Client: The target is the HigA2-like helix-turn-helix domain-containing protein: MSDEIYGSVWDALADTEQEAANLKARSALLFEIRKAVQGWGLSQEGAAKRLGLTRPRTNDLLRGKLAKFSLDALVNIAAAARLEIEIRVKDAA

My starting nanobody is: QVQLQESGGGLVQPGGSLRLSCAASGDLSNIIASGWYRQSPGKQRELVATIILDAIVLHVYSVKGRFTISRENAKNAWYLQMNSLKPEDTGVYYCHAKKFRGPESWGQGTQVTVSS

Consultant: All structures and binding effects here are computed predictions, not laboratory measurements.

Client: Choose one label for the binder edits Ala55Gly and Val57Ala together: beneficial, detrimental, or neutral.

Consultant: Detrimental, by prediction. These CDR2 positions initially form backbone hydrogen bonds with target Arg88 and Glu86. The variant docks differently and loses both, perhaps because glycine and a smaller, unbranched side chain hold an extended strand less well.

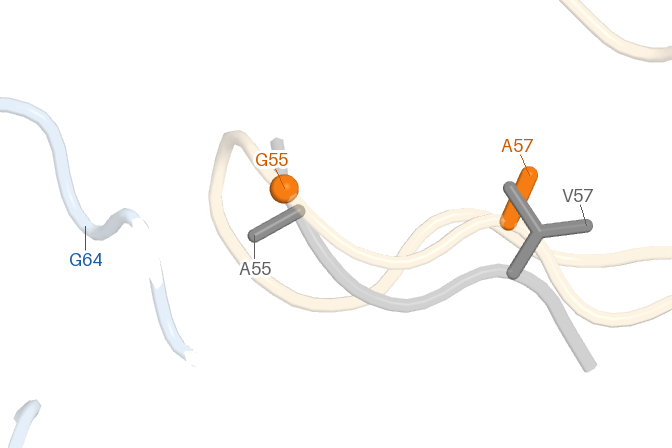
Ala55Gly and Val57Ala near target Gly64, with the old binder overlaid on the new pose: old side chains gray, new ones orange, target residues blue. Each close-up shows one of several predicted models, with close polar atoms joined by dashes; the text counts only contacts that most of the models share.

Client: Does Val57Ser with Lys98His tend to improve or spoil binding?

Consultant: It is predicted to spoil it badly. In the baseline, binder Val57 rests against target Arg88, and Lys98 in CDR3 against target Phe31. The variant has no reliable placement, so lost packing is only a possible cause.

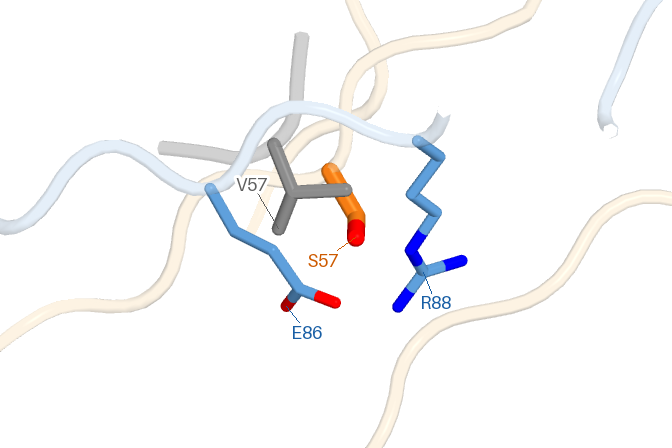
Val57Ser near target Glu86 and Arg88, with the variant overlaid on the earlier pose.

Client: Can I order Ile32Val with Ile52Arg without worrying about losing binding?

Consultant: No, predicted binding drops sharply. Binder Ile32 normally meets target Lys24 and Ala28, while Ile52 covers target Ala28 and Leu29. A long, charged arginine probably suits that nonpolar helix patch poorly, though no trustworthy complex emerges to show it.

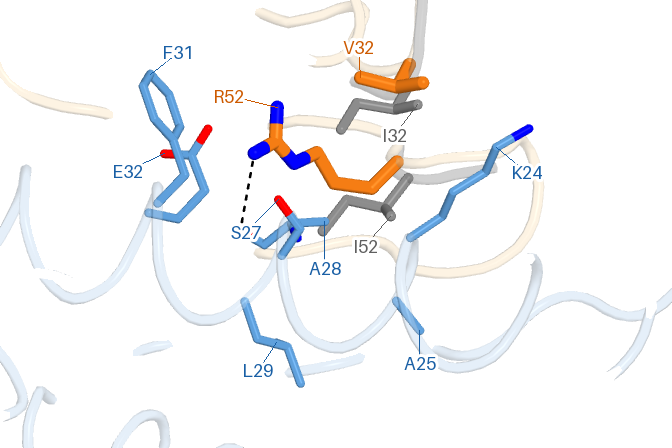
Ile52Arg and Ile32Val near target Lys24, Ala28 and Leu29.

Client: Indicate whether Ile32Leu with Ala33Pro raises, lowers, or preserves binding.

Consultant: It raises predicted binding and becomes the baseline. In CDR1, leucine keeps the contacts with target Lys24 and Ala28. Proline settles against target Ala28, whereas alanine only grazes target Glu32. Binder Tyr61 also gains a backbone hydrogen bond with target Arg82. Proline may steady the loop, but either edit could be responsible.

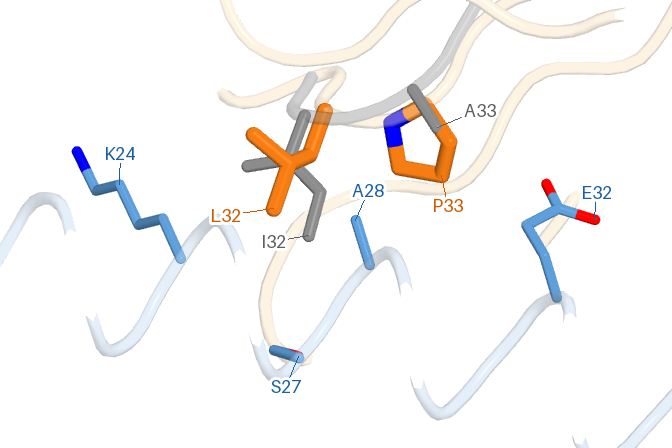
Ile32Leu and Ala33Pro near target Lys24, Ala28 and Glu32.

Client: Is Val57Ala with Leu58Ile beneficial, detrimental, or neutral?

Consultant: Strongly detrimental in the prediction, with no dependable docking. Baseline Leu58 nestles among target Leu29, Glu32, Leu83 and Ile85, between helix and strand. Isoleucine branches closer to the backbone and may fit poorly, while alanine offers target Arg88 less surface.

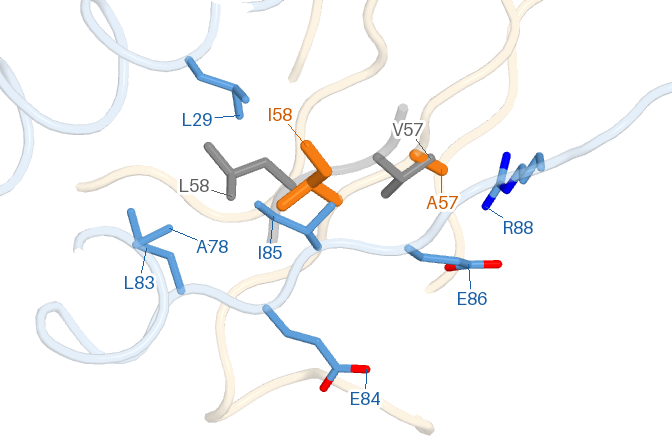
Leu58Ile and Val57Ala overlaid on the earlier pose, near target Leu29, Ile85 and Arg88.

Client: Let me know whether Thr50Asn with Ile52Trp improves or spoils binding.

Consultant: It is expected to spoil it severely. Binder Thr50 and Ile52 lie against the target helix at Glu32, Ala28 and Leu29. Tryptophan may be too bulky there, but the variant's position is too uncertain to tell.

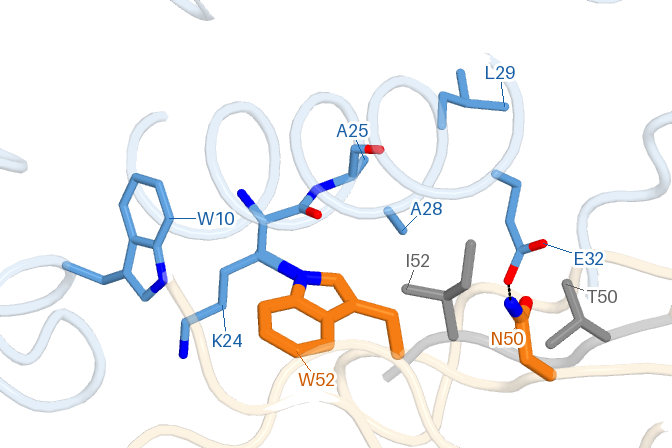
Ile52Trp and Thr50Asn near target Ala28, Leu29 and Glu32.

Client: Can I order Pro33Ala with Ile52Tyr and keep binding?

Consultant: No, expect a steep drop. Both original residues touch target Ala28. Removing proline's constraint while adding a large aromatic ring could disturb that close fit, although no credible arrangement is available to inspect.

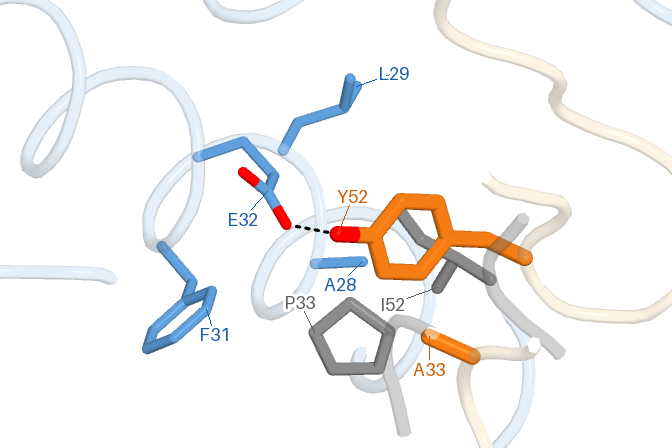
Ile52Tyr and Pro33Ala near target Ala28, Leu29 and Glu32.

Client: Does Thr50Trp with Ala55Phe raise, lower, or preserve binding?

Consultant: It greatly lowers predicted binding and leaves the docking unresolved. Binder Thr50 sits against target Glu32, where tryptophan may crowd the helix. Binder Ala55 bonds to target Arg88 through its backbone, which phenylalanine could in principle still do.

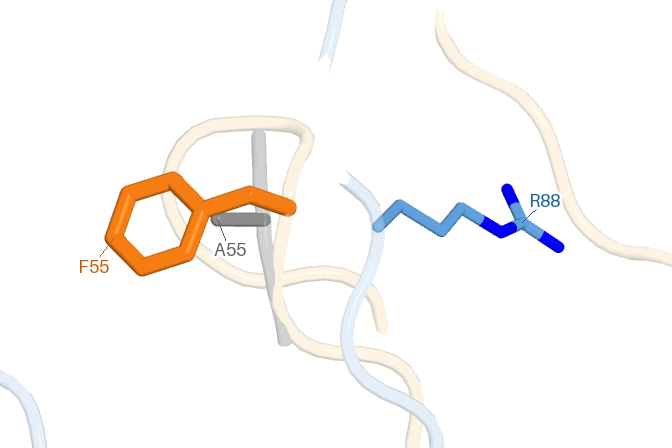
Ala55Phe near target Arg88, with the variant overlaid on the earlier pose.

Client: Which label fits Leu32Glu with Ala55Phe: beneficial, detrimental, or neutral?

Consultant: Beneficial, as modelled, and both edits enter the baseline. Phe55 keeps the backbone bond with target Arg88, suggesting that tryptophan is the previous variant's problem. The new glutamate leaves target Lys24 and only brushes Ala28, and binder Tyr61 loses its bond with target Arg82. These contacts do not explain the gain.

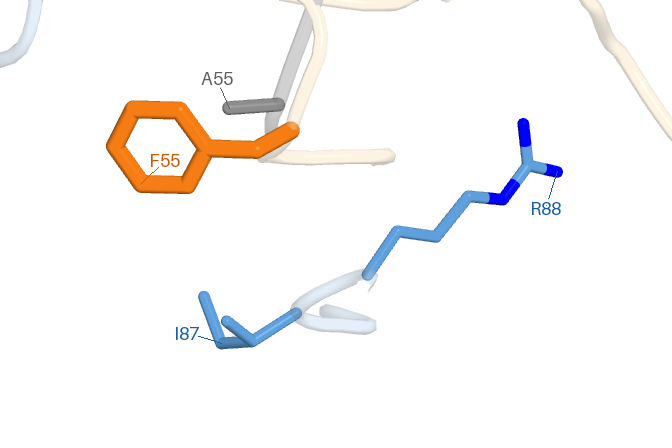
Ala55Phe beside target Ile87 and Arg88.

Client: Would Phe55Tyr with Val57Asn tend to improve or spoil binding?

Consultant: Spoil it considerably, according to the prediction, which finds no convincing placement. Both positions normally pair with the target backbone, at Arg88 and Glu86. Polar asparagine favors strands less than valine does, which may undermine that pairing.

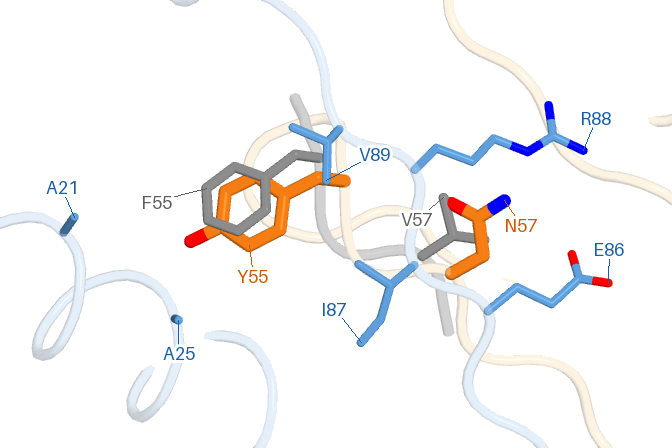
Phe55Tyr and Val57Asn near target Glu86, Ile87 and Arg88.

Client: Can I order Phe55Leu with Ile56Val without sacrificing binding?

Consultant: No, computed binding falls a long way. Binder position 55 loses its bond with target Arg88, and position 56 its packing against target Ile87. Neither finds a stable new partner, so staying hydrophobic appears insufficient here.

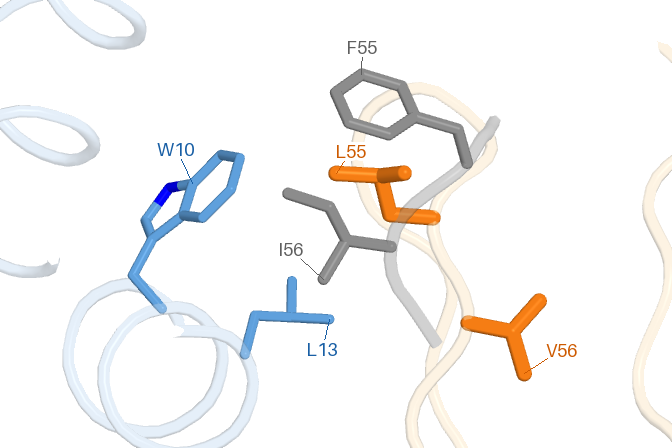
Ile56Val and Phe55Leu near target Trp10 and Leu13, with the old binder overlaid on the new pose.

Client: Indicate whether Phe55Ser with Ile56Leu raises, lowers, or preserves binding.

Consultant: It lowers predicted binding markedly. The pair abandons target Arg88 and Ile87: serine bonds to the backbone of target Gly64, and leucine skims target Trp10 and Leu66. Isoleucine's shape may help align this stretch, but both variants that replace it also change Phe55.

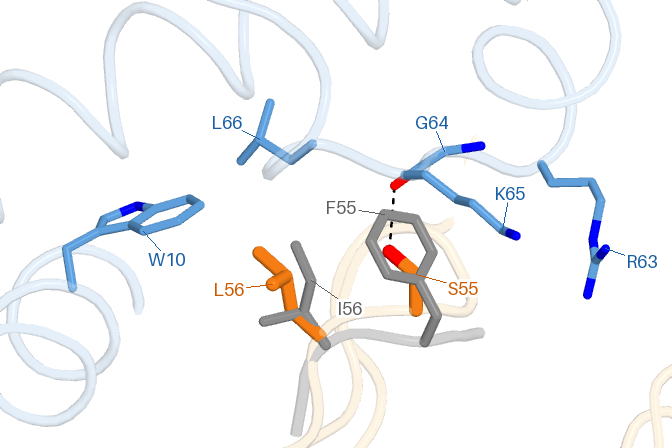
Ile56Leu and Phe55Ser near target Trp10, Gly64 and Leu66, with the old binder overlaid on the new pose.

Client: Label Pro33Met with Ile52Val: beneficial, detrimental, or neutral.

Consultant: Highly detrimental, by prediction. Methionine keeps proline's contacts and adds target Phe31, but the shorter valine no longer reaches target Leu29. Binder Leu58 also loses target Leu83. The added contact may not compensate for looser hydrophobic packing.

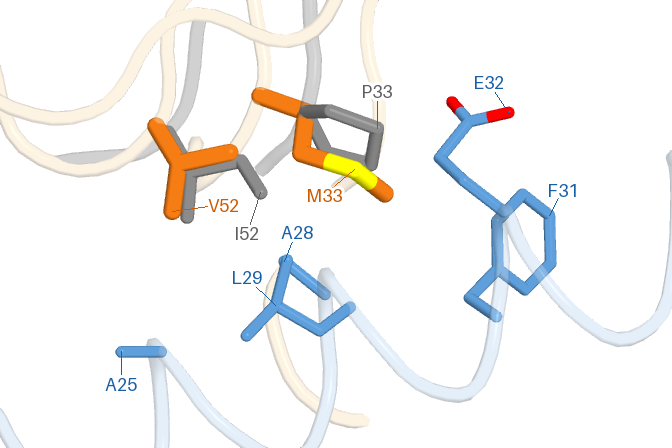
Pro33Met and Ile52Val near target Ala28, Leu29 and Phe31.

Client: Tell me whether Thr50Ile with Leu58Met tends to improve or spoil binding.

Consultant: It is predicted to improve it, making this the baseline. Ile50 still touches target Glu32. Methionine retains leucine's partners and also reaches target Ile33, so its flexible chain may fill the pocket better. Binder His96 gains a hydrogen bond to target Glu32, and Tyr61 regains its bond with target Arg82. The edits' contributions cannot be separated.

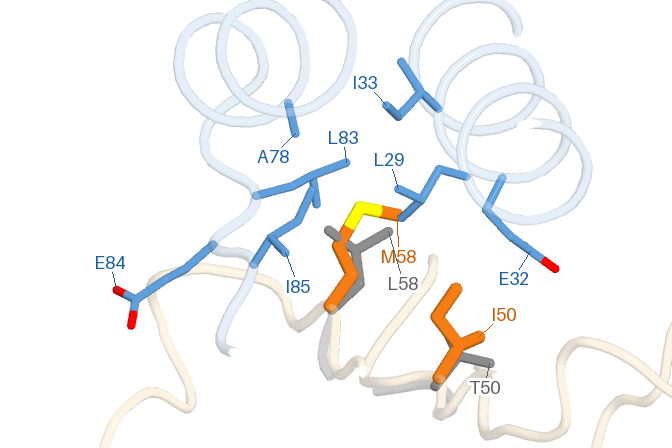
Leu58Met and Thr50Ile near target Leu29, Glu32, Ile33 and Ile85.

Client: Can I order Pro33Arg with Glu104Asp without losing binding?

Consultant: No, a large loss is predicted. Arginine forms a salt bridge with target Glu32, but the shorter aspartate in CDR3 loses the bridge to target Lys35 and most contact with Phe31. Binder Asn30 and Ile52 also lose target Lys24 and Leu29, respectively, suggesting a disturbed fit along the helix.

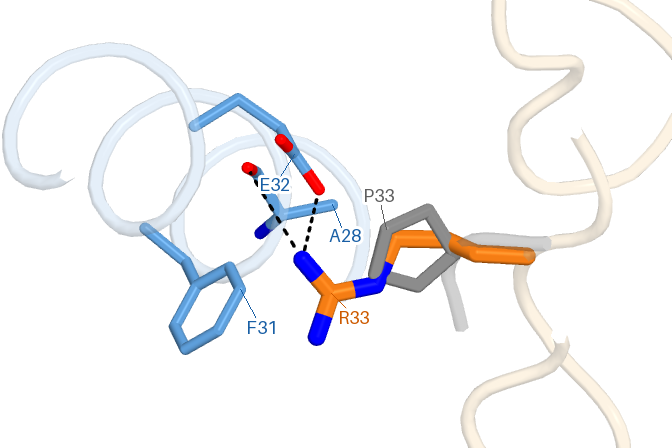
Pro33Arg near target Ala28, Phe31 and Glu32.

Client: Do the binder edits Glu32Leu and Lys98Gln raise, lower, or preserve binding?

Consultant: They lower modelled binding substantially. Leucine again packs against target Lys24 and Ala28, and glutamine keeps lysine's contact with target Phe31. However, binder Asn30 loses its bond to target Lys24, and Leu53 leaves target Ala21. Removing two charges may also matter.

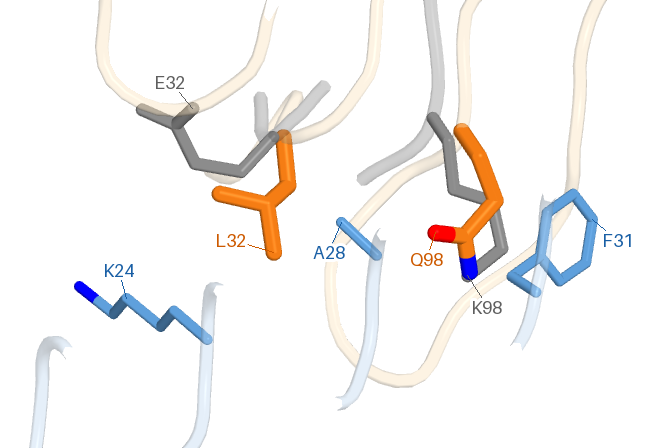
Glu32Leu and Lys98Gln near target Lys24, Ala28 and Phe31.

Client: Choose a label for Val57His with Met58Val: beneficial, detrimental, or neutral.

Consultant: Very detrimental, as computed. Histidine preserves the backbone bond with target Glu86, but Val58 reaches only target Ile85 out of methionine's partners, probably leaving the pocket underfilled. Binder Ile69 also loses its hydrogen bond to target Arg88.

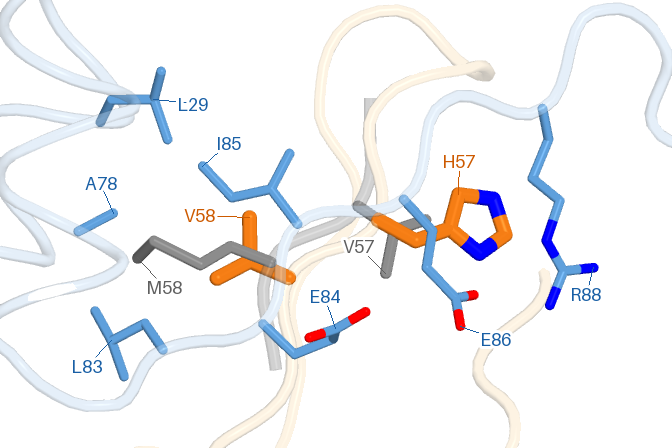
Met58Val and Val57His near target Leu29, Ile85 and Glu86.

Client: Does Ile52Met with Phe100Tyr tend to improve or spoil binding?

Consultant: It is predicted to spoil it badly. Yet methionine still meets target Ala25, Ala28 and Leu29, and tyrosine still meets target Leu23, Lys24 and Ser27. The contacts leave this loss unexplained.

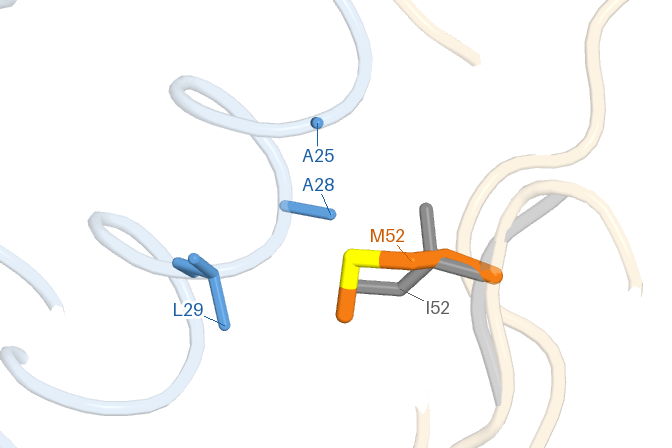
Ile52Met near target Ala25, Ala28 and Leu29.

Client: Can I order Pro33Arg with Phe100Leu and expect binding to hold?

Consultant: No, predicted binding drops heavily. Arginine again forms a salt bridge with target Glu32, while binder Asn30 and Ile52 again lose target Lys24 and Leu29. Leucine, lacking the broad ring, keeps only target Lys24. The repeated losses suggest that arginine shifts its neighbors.

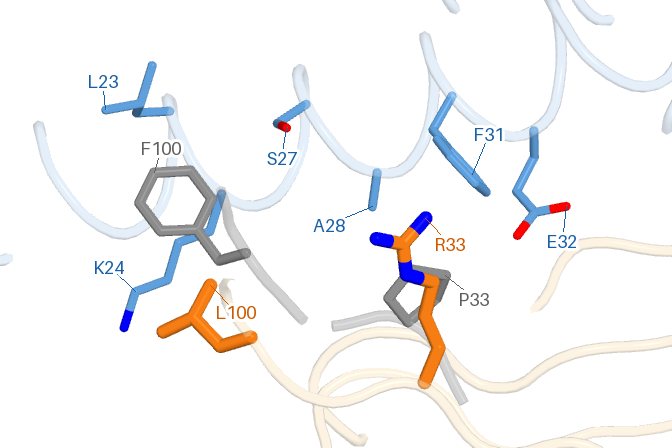
Pro33Arg and Phe100Leu near target Leu23, Lys24, Ala28 and Glu32.

Client: Which design is best overall?

Consultant: The one carrying Ile32Glu, Ala33Pro, Thr50Ile, Ala55Phe and Leu58Met, predicted to be far better than the start: QVQLQESGGGLVQPGGSLRLSCAASGDLSNIEPSGWYRQSPGKQRELVAIIILDFIVMHVYSVKGRFTISRENAKNAWYLQMNSLKPEDTGVYYCHAKKFRGPESWGQGTQVTVSS

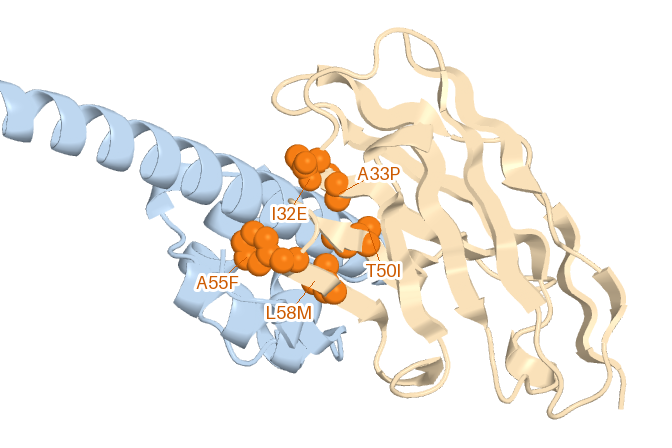
The final complex, with the target pale blue, the binder pale orange and side chains that differ from the start as orange spheres.

Client: What does this target want from a binder?

Consultant: The predictions favor backbone pairing from binder Phe55, Val57, His59 and Tyr61 to target Arg88, Glu86, Glu84 and Arg82, with strand-friendly Ile56 and Val57 retained. Between the target's strand and helix, they favor a long hydrophobic side chain at binder position 58, with methionine alongside Ile50 faring best.

Along the helix, they favor compact Pro33 and branched Ile52 over target Ala28, aromatic Phe100 near target Leu23, and Lys98 and Glu104 against target Phe31, with Glu104 also reaching target Lys35. Binder position 32 appears not to need close packing.

They disfavor bulky or charged replacements at binder position 52, tryptophan at 50, arginine at 33, and shorter side chains at 58, 100 or 104. Because every variant pairs two edits, these single-position preferences remain inferences.